Replacements in a minibinder against a glycoside hydrolase family 13 N-terminal domain

The target is a glycoside hydrolase family 13 N-terminal domain-containing protein from Cytophagales, possibly a single domain of it.

Target sequence: MNKPLFKKLLLLISLISTVWVLQASQYTSSQQSNYKGYIISGKNIRFVYPSPKPVGQVYVVGNFMGWKKQHPAWKMRYDASKKAYILTVPLNKVKQSSRSFYEFTFLVNNRYVDAVKKAPNVIHCAGYGYRYVIREL

Starting binder sequence: NEDAEMDLEIIVKDKNGKEHTIKERVKNKDIDKTELKILKKYKDLDEETKHELSSKLNEKIFEWKKKLQ

Modelled complex:
Amino acid sequence: MNKPLFKKLLLLISLISTVWVLQASQYTSSQQSNYKGYIISGKNIRFVYPSPKPVGQVYVVGNFMGWKKQHPAWKMRYDASKKAYILTVPLNKVKQSSRSFYEFTFLVNNRYVDAVKKAPNVIHCAGYGYRYVIREL
Amino acid sequence: NEDAEMDLEIIVKDKNGKEHTIKERVKNKDIDKTELKILKKYKDLDEETKHELSSKLNEKIFEWKKKLQ
């Protein structure tokens, strides 16, 4: 391999690496711009955990369900077309008349995941990290 | 009002089903440090019970801040 060809190969590898970093950064930024972990639509709430591919088992966990780990009713399903884990439930499974504060996160492979810090609905829980807050309830 | 005080009463049930009543009086000026201070005071509770306590503390603090608006 002569030096001119080797330099062209290094430039190509650098450009490919830059594209991958830009694509990953752009994907993350798009997922974070208005992302808040949930979408309320009509009488339902849809929880969304973005993931480019399946990463194992993902659950919704929150104060409205006692922070119980791996509860079958809160197991999410991967949607390849949306590149996200999705769980849609009726709002009345979340809303409680005695509660004015609703917080949650995702449990991925039995580990709590910090809420995306740039999301507009995040609170820092001392000793337990960042959580999403559902504000419309 | 920095000198306003909040009376907290929180009940948590541990992994053995035993109920614990947490009663604390907190000044508004200390509100941002309250969760950590209380969790340290009740450090002997199991981790899942402390997580529930943290969640209920955040709920009370949220309600208090809303009341002062």

All structures and binding outcomes here are computed predictions, and none has been measured in an experiment.

Trial 1. With p.Glu63Asp, in the binder's second helix, predicted binding is essentially unchanged. The shorter aspartate keeps the hydrogen bond that glutamate makes to target Ser100, so either acid seems able to reach it. The starting design remains the parent, the best design so far and the basis for the next trial.

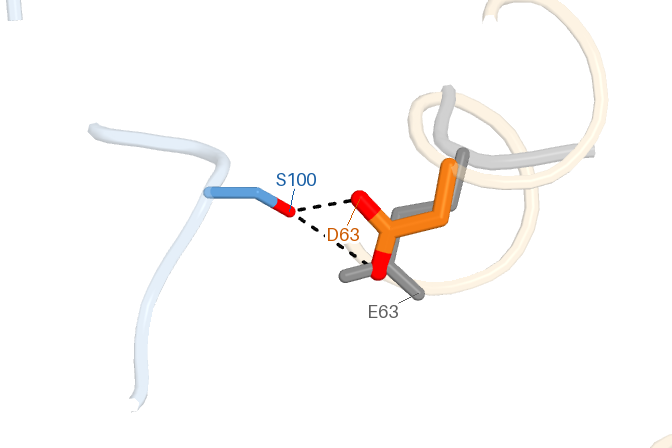
The replacement p.Glu63Asp beside target Ser100, with the old side chain gray, the new one orange and target residues blue. The close-ups each come from a single predicted structure, whose polar contacts are dashed; the description keeps to bonds found in a majority of the models.

Trial 2. The predicted effect of p.His51Val, also in the second helix, is about neutral. Valine still lies against the target's aromatic Trp67, Tyr112 and Tyr128, but cannot make histidine's hydrogen bond to target Arg131. This suggests that nonpolar contact matters more here than that bond. The parent stays.

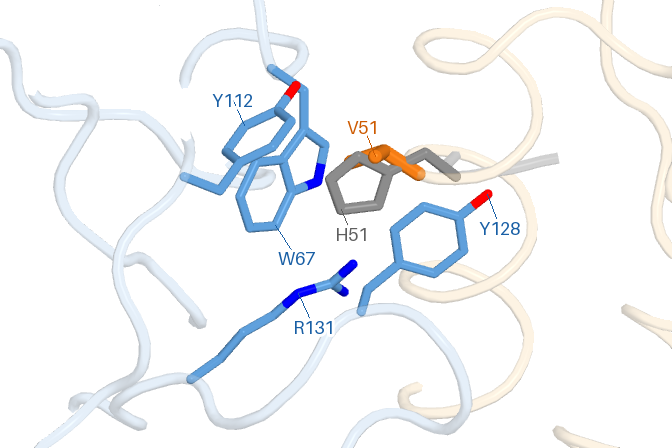
The replacement p.His51Val with target Trp67, Tyr112, Tyr128 and Arg131.

Trial 3. For p.Glu59Ala, predicted binding is reduced. Binder Glu59, in the second helix, rests against target Phe101, and alanine lacks most of the side chain available for that contact. The variant cannot be placed reliably on the target, so lost packing is only a possible cause. Glu59 is retained.

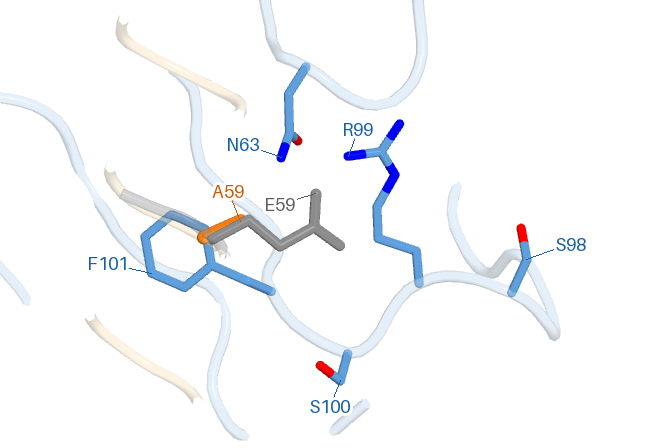
The replacement p.Glu59Ala, overlaid on the parent's pose, near target Asn63, Arg99, Ser100 and Phe101.

Trial 4. The replacement p.Ser54Val greatly improves predicted binding. From the second helix, serine touches only target Tyr128, whereas valine also reaches Cys125. A branched hydrocarbon probably fills this nonpolar patch better than a small hydroxyl side chain. Elsewhere, binder Asp32 meets target Ala126, binder Glu48 meets target Trp67, and binder Glu47 forms a salt bridge with target Lys69. This variant becomes the parent.

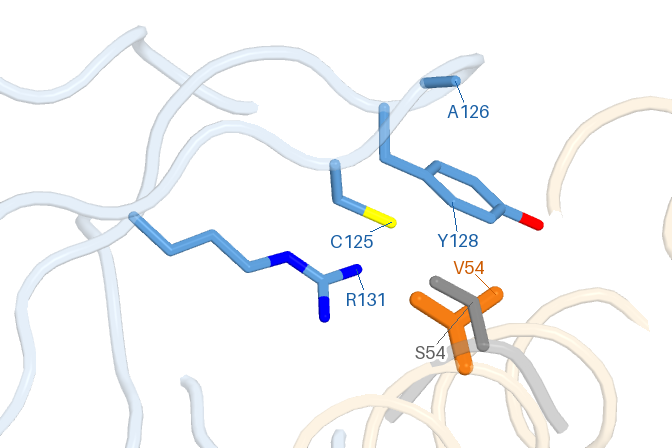
The replacement p.Ser54Val with target Cys125, Ala126, Tyr128 and Arg131.

Trial 5. The combination p.Glu47Asp/p.His51Met/p.Asn58Asp, all in the second helix, has a positive predicted effect. Asp47 keeps the salt bridge to target Lys69 and adds packing against Lys69 and Tyr112. Met51 still contacts target Trp67 and Tyr112 and gains a backbone hydrogen bond to Trp67, but leaves Tyr128 and touches Arg131 without histidine's hydrogen bond. Asp58 stays against target Ile123, leaves Phe101, and exchanges asparagine's hydrogen bond to Glu103 for a salt bridge with Arg131. That bridge may offset the new acid's closeness to the negative Glu103. No single replacement can be credited, and all three pass into the new parent.

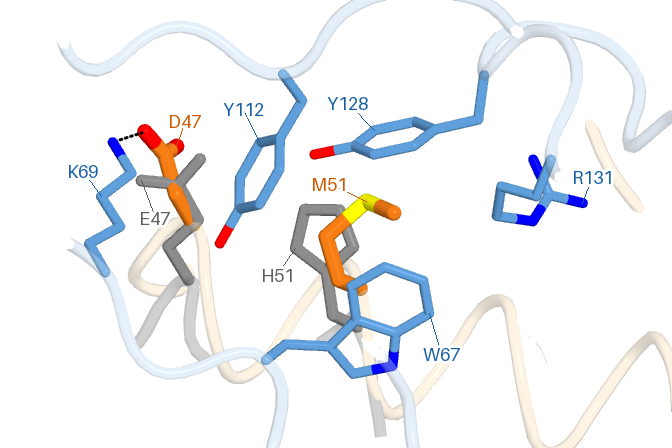
The replacements p.His51Met and p.Glu47Asp with target Trp67, Lys69, Tyr112, Tyr128 and Arg131.

Trial 6. The variant p.Leu36Lys/p.Glu52Asp/p.Asp58Leu is far inferior by the score. In the first helix, Lys36 makes fuller contact with target Ala126 than leucine does. In the second, Asp52 loses glutamate's salt bridge to target Arg99 and only grazes Trp67. Leu58 keeps the contact with target Ile123 and removes the like-charge pairing with Glu103, but gives up the bridge to Arg131. Losing that bridge could contribute, though the three effects cannot be separated. None is kept.

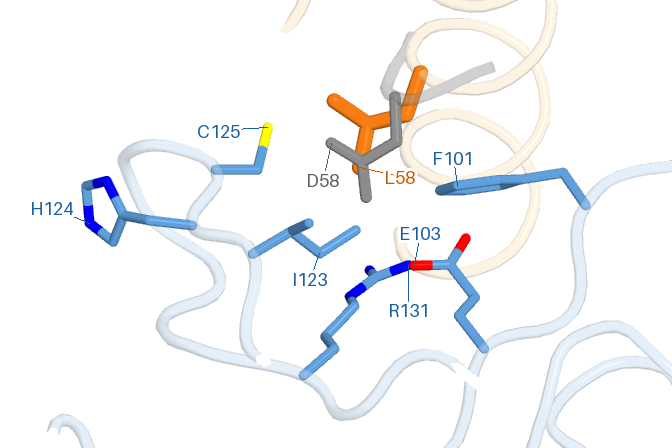
The replacement p.Asp58Leu with target Phe101, Glu103, Ile123 and Arg131.

Trial 7. Predicted binding is improved by p.Glu52Lys. The charge reversal removes the salt bridge to target Arg99, and lysine lies against target Trp67 instead, where its long hydrocarbon stem may suit the indole ring. Binder Leu39 gains contact with target Gly127 and binder Ser55 with Trp67, while binder Glu48 and Met51 lose hydrogen bonds involving backbone atoms. The contact changes are mixed, but the Arg99 bridge from this position appears dispensable. Lys52 is carried forward in the new parent.

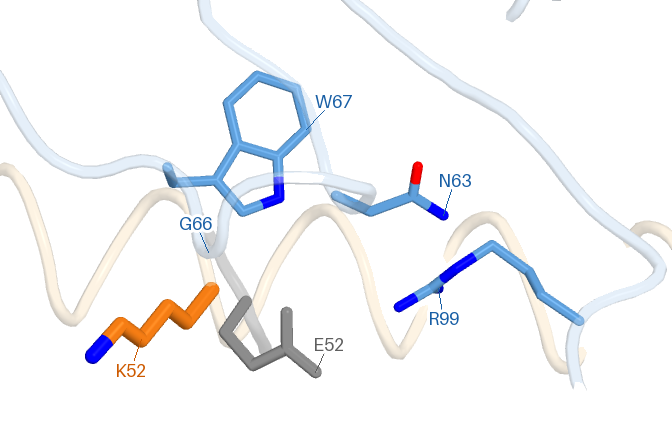
The replacement p.Glu52Lys with target Asn63, Gly66, Trp67 and Arg99.

Trial 8. With p.Phe62Met, in the second helix, the predicted effect is strongly negative. Phenylalanine spans target Phe101 and Ile123, while methionine reaches only Phe101. The first helix also loses contacts with target Ala126 and Gly127, hinting that the binder shifts. A broad, rigid ring seems to seat this end of the interface better than a flexible chain. The parent keeps Phe62.

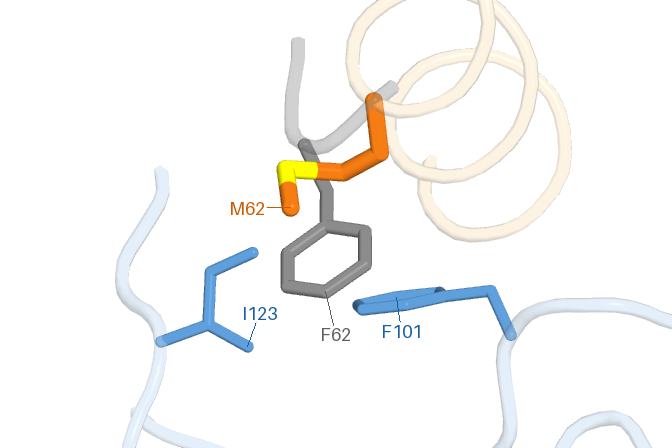
The replacement p.Phe62Met with target Phe101 and Ile123.

Trial 9. Predicted binding is sharply reduced for p.Leu36Thr/p.Ser55Phe/p.Asp58Phe. In the parent, Leu36 touches target Ala126, Ser55 hydrogen bonds to target Trp67 and Glu103, and Asp58 pairs with target Arg131. Phenylalanine side chains can supply neither polar interaction and may crowd the site, but no dependable complex is predicted in which to check this. The variant is dropped.

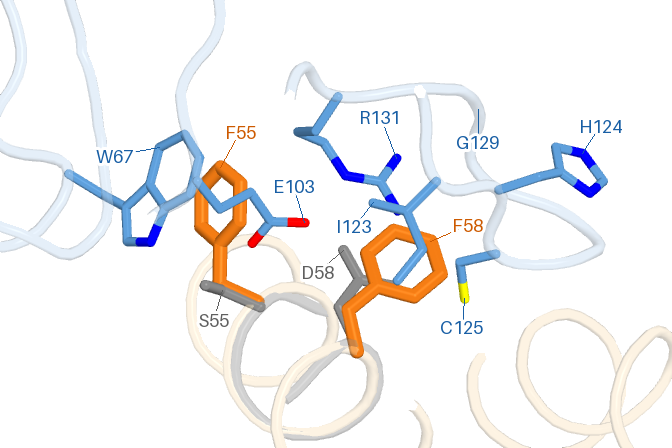
The replacements p.Asp58Phe and p.Ser55Phe, overlaid on the parent's pose, near target Trp67, Glu103, Ile123 and Arg131.

Trial 10. On its own, p.Asp58Ile greatly reduces predicted binding. Isoleucine keeps the contacts with target Phe101 and Ile123, adds Cys125 and ends the like-charge pairing with Glu103, but it loses the salt bridge to Arg131. Extra nonpolar contact apparently cannot replace a polar partner beside these charged target residues. This reading also fits the leucine and phenylalanine variants, and the tolerance of asparagine in earlier parents. Asp58 stays.

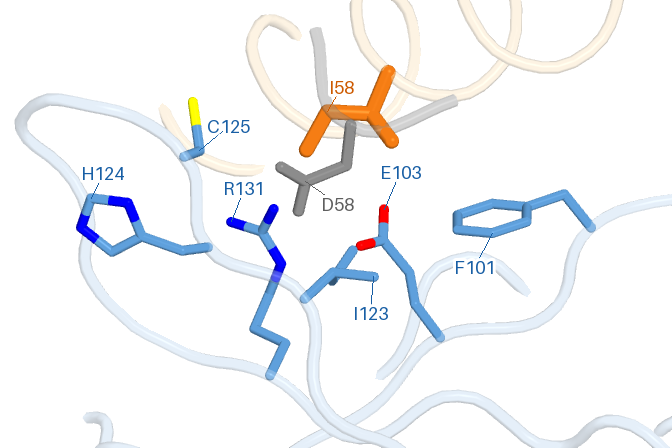
The replacement p.Asp58Ile with target Phe101, Glu103, Ile123, Cys125 and Arg131.

Trial 11. By the score, p.Asp32Glu/p.Leu36Arg/p.Leu57Asp is much inferior to the parent. Asp32 and Leu36, in the first helix, both touch target Ala126, while Leu57, in the second, only brushes target Cys125. Replacing both leucines with charged residues might disturb this nonpolar contact or the binder's own fold. The variant's placement is too uncertain to tell, and the parent stands.

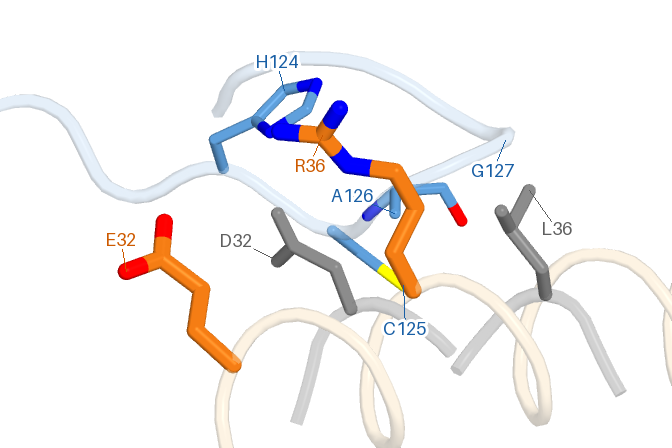
The replacements p.Leu36Arg and p.Asp32Glu, overlaid on the parent's pose, near target His124, Cys125, Ala126 and Gly127.

Trial 12. The predicted effect of p.Asp32Leu/p.Ser55Val/p.Asp58Leu is strongly negative. The replacements alter Asp32's contact with target Ala126, remove the Ser55 hydroxyl that bonds to target Trp67 and Glu103, and remove the acid facing target Arg131. No trustworthy arrangement emerges. Given trial 10, the change at position 58 might suffice, so little can be inferred about the other two. None is adopted.

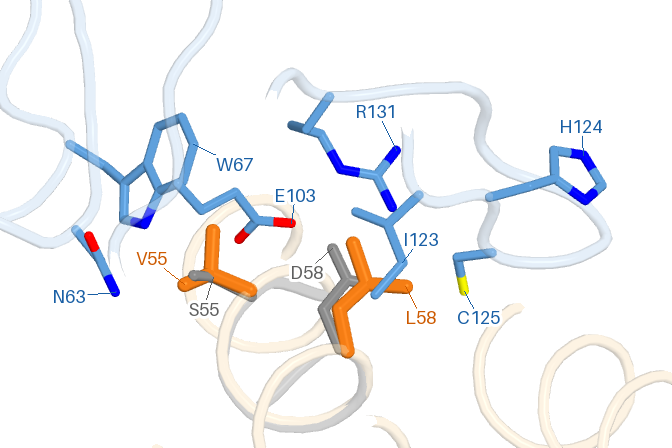
The replacements p.Asp58Leu and p.Ser55Val, overlaid on the parent's pose, near target Trp67, Glu103, Ile123 and Arg131.

Trial 13. For p.Phe62Thr, predicted binding is greatly reduced. Threonine is small and partly polar, and is unlikely to cover target Phe101 and Ile123 as the ring does, although the variant yields no reliable complex. Together with the methionine result, this points to a need for a large, flat side chain. Phe62 is again retained.

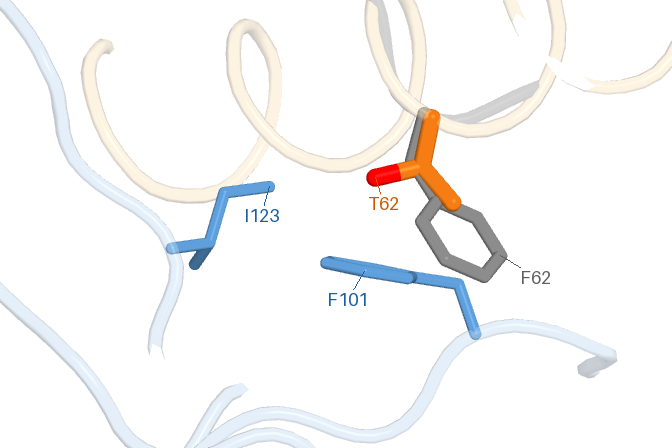
The replacement p.Phe62Thr, overlaid on the parent's pose, with target Phe101 and Ile123.

Trial 14. The single replacement p.Lys50Gln has a large negative predicted effect. Binder Lys50, in the second helix, lies against target Tyr128, and the shorter, neutral glutamine may suit that ring less well. The variant's position on the target is uncertain, and this modest contact does not readily explain so large a loss. The parent is kept.

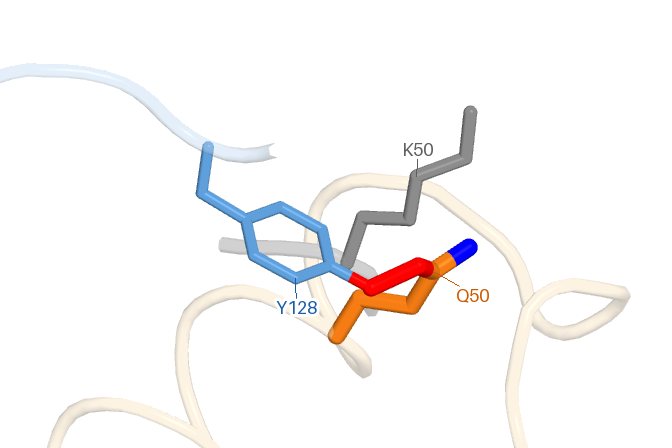
The replacement p.Lys50Gln with target Tyr128.

Trial 15. With p.Glu35Met/p.Lys50Arg/p.Ser55Gly, predicted binding is much reduced. Glu35, in the first helix, touches target Cys125 and hydrogen bonds to the backbone of Ala126, a role methionine fills poorly. Arginine keeps the charge beside target Tyr128 but changes the shape, while glycine removes Ser55's hydroxyl and may loosen the helix. Without a credible model of the complex, the cause remains open. The parent is unchanged.

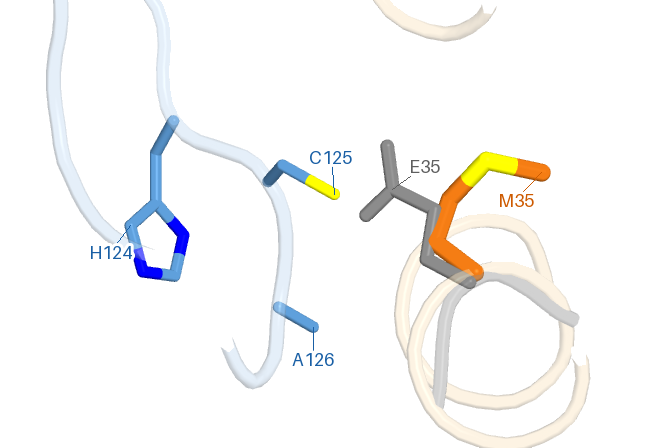
The replacement p.Glu35Met, overlaid on the parent's pose, near target His124, Cys125 and Ala126.

Trial 16. The variant p.Glu48Phe/p.Lys50Arg/p.Met51Arg scores as far inferior. In the parent, Glu48 contacts target Trp67 and Lys68 and hydrogen bonds to the Lys68 backbone, Lys50 touches target Tyr128, and Met51 sits among target Trp67, Tyr112, Tyr128 and Arg131. Phenylalanine cannot make that hydrogen bond, and arginine at 51 could be repelled by Arg131. These remain conjectures, as the variant cannot be positioned with confidence. It is not carried forward.

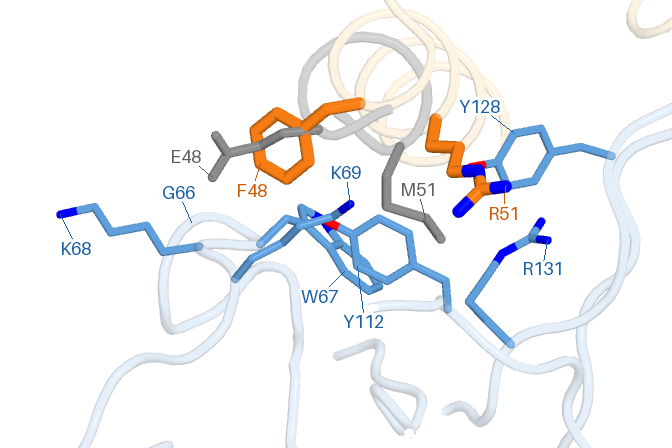
The replacements p.Met51Arg and p.Glu48Phe, overlaid on the parent's pose, near target Trp67, Lys68, Tyr112, Tyr128 and Arg131.

The best design overall comes from trial 7 and carries p.Glu47Asp/p.His51Met/p.Glu52Lys/p.Ser54Val/p.Asn58Asp. Its predicted binding is greatly improved over the start, and its interface is modelled with confidence.

Final binder sequence: NEDAEMDLEIIVKDKNGKEHTIKERVKNKDIDKTELKILKKYKDLDDETKMKLVSKLDEKIFEWKKKLQ

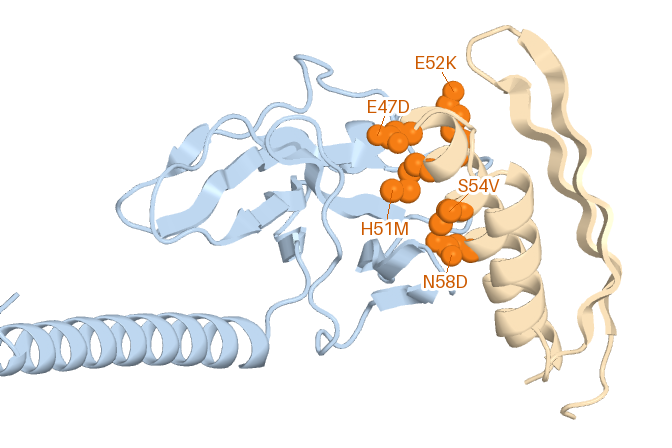
The whole final complex, with the target pale blue, the binder pale orange and the side chains that differ from the start as orange spheres.

The predictions favor a binder whose second helix carries most of the interface, with first-helix Asp32, Glu35, Leu36 and Leu39 resting along target Cys125 to Tyr128. Single replacements give the clearest preferences: a compact hydrophobe at binder position 54 against target Cys125 and Tyr128, phenylalanine at 62 across target Phe101 and Ile123, and a polar residue at 58, where aspartate pairs with target Arg131. They also favor Lys52 against target Trp67, and keeping Lys50 and Glu59 beside target Tyr128 and Phe101 respectively.

Binder position 51 accepts histidine, valine or methionine among the target's aromatic rings, and 63 accepts either acid. An acid at 47 facing target Lys69, and the hydrogen bonds from binder Glu35, Glu48 and Ser55, belong to the favored design but are not tested in isolation. The predictions argue against hydrophobes at 58, smaller or more flexible side chains at 62, and shortening Lys50 or Glu59 to glutamine or alanine respectively. They favor added nonpolar contact where the target is itself nonpolar, with polar partners kept beside its Glu103 and Arg131.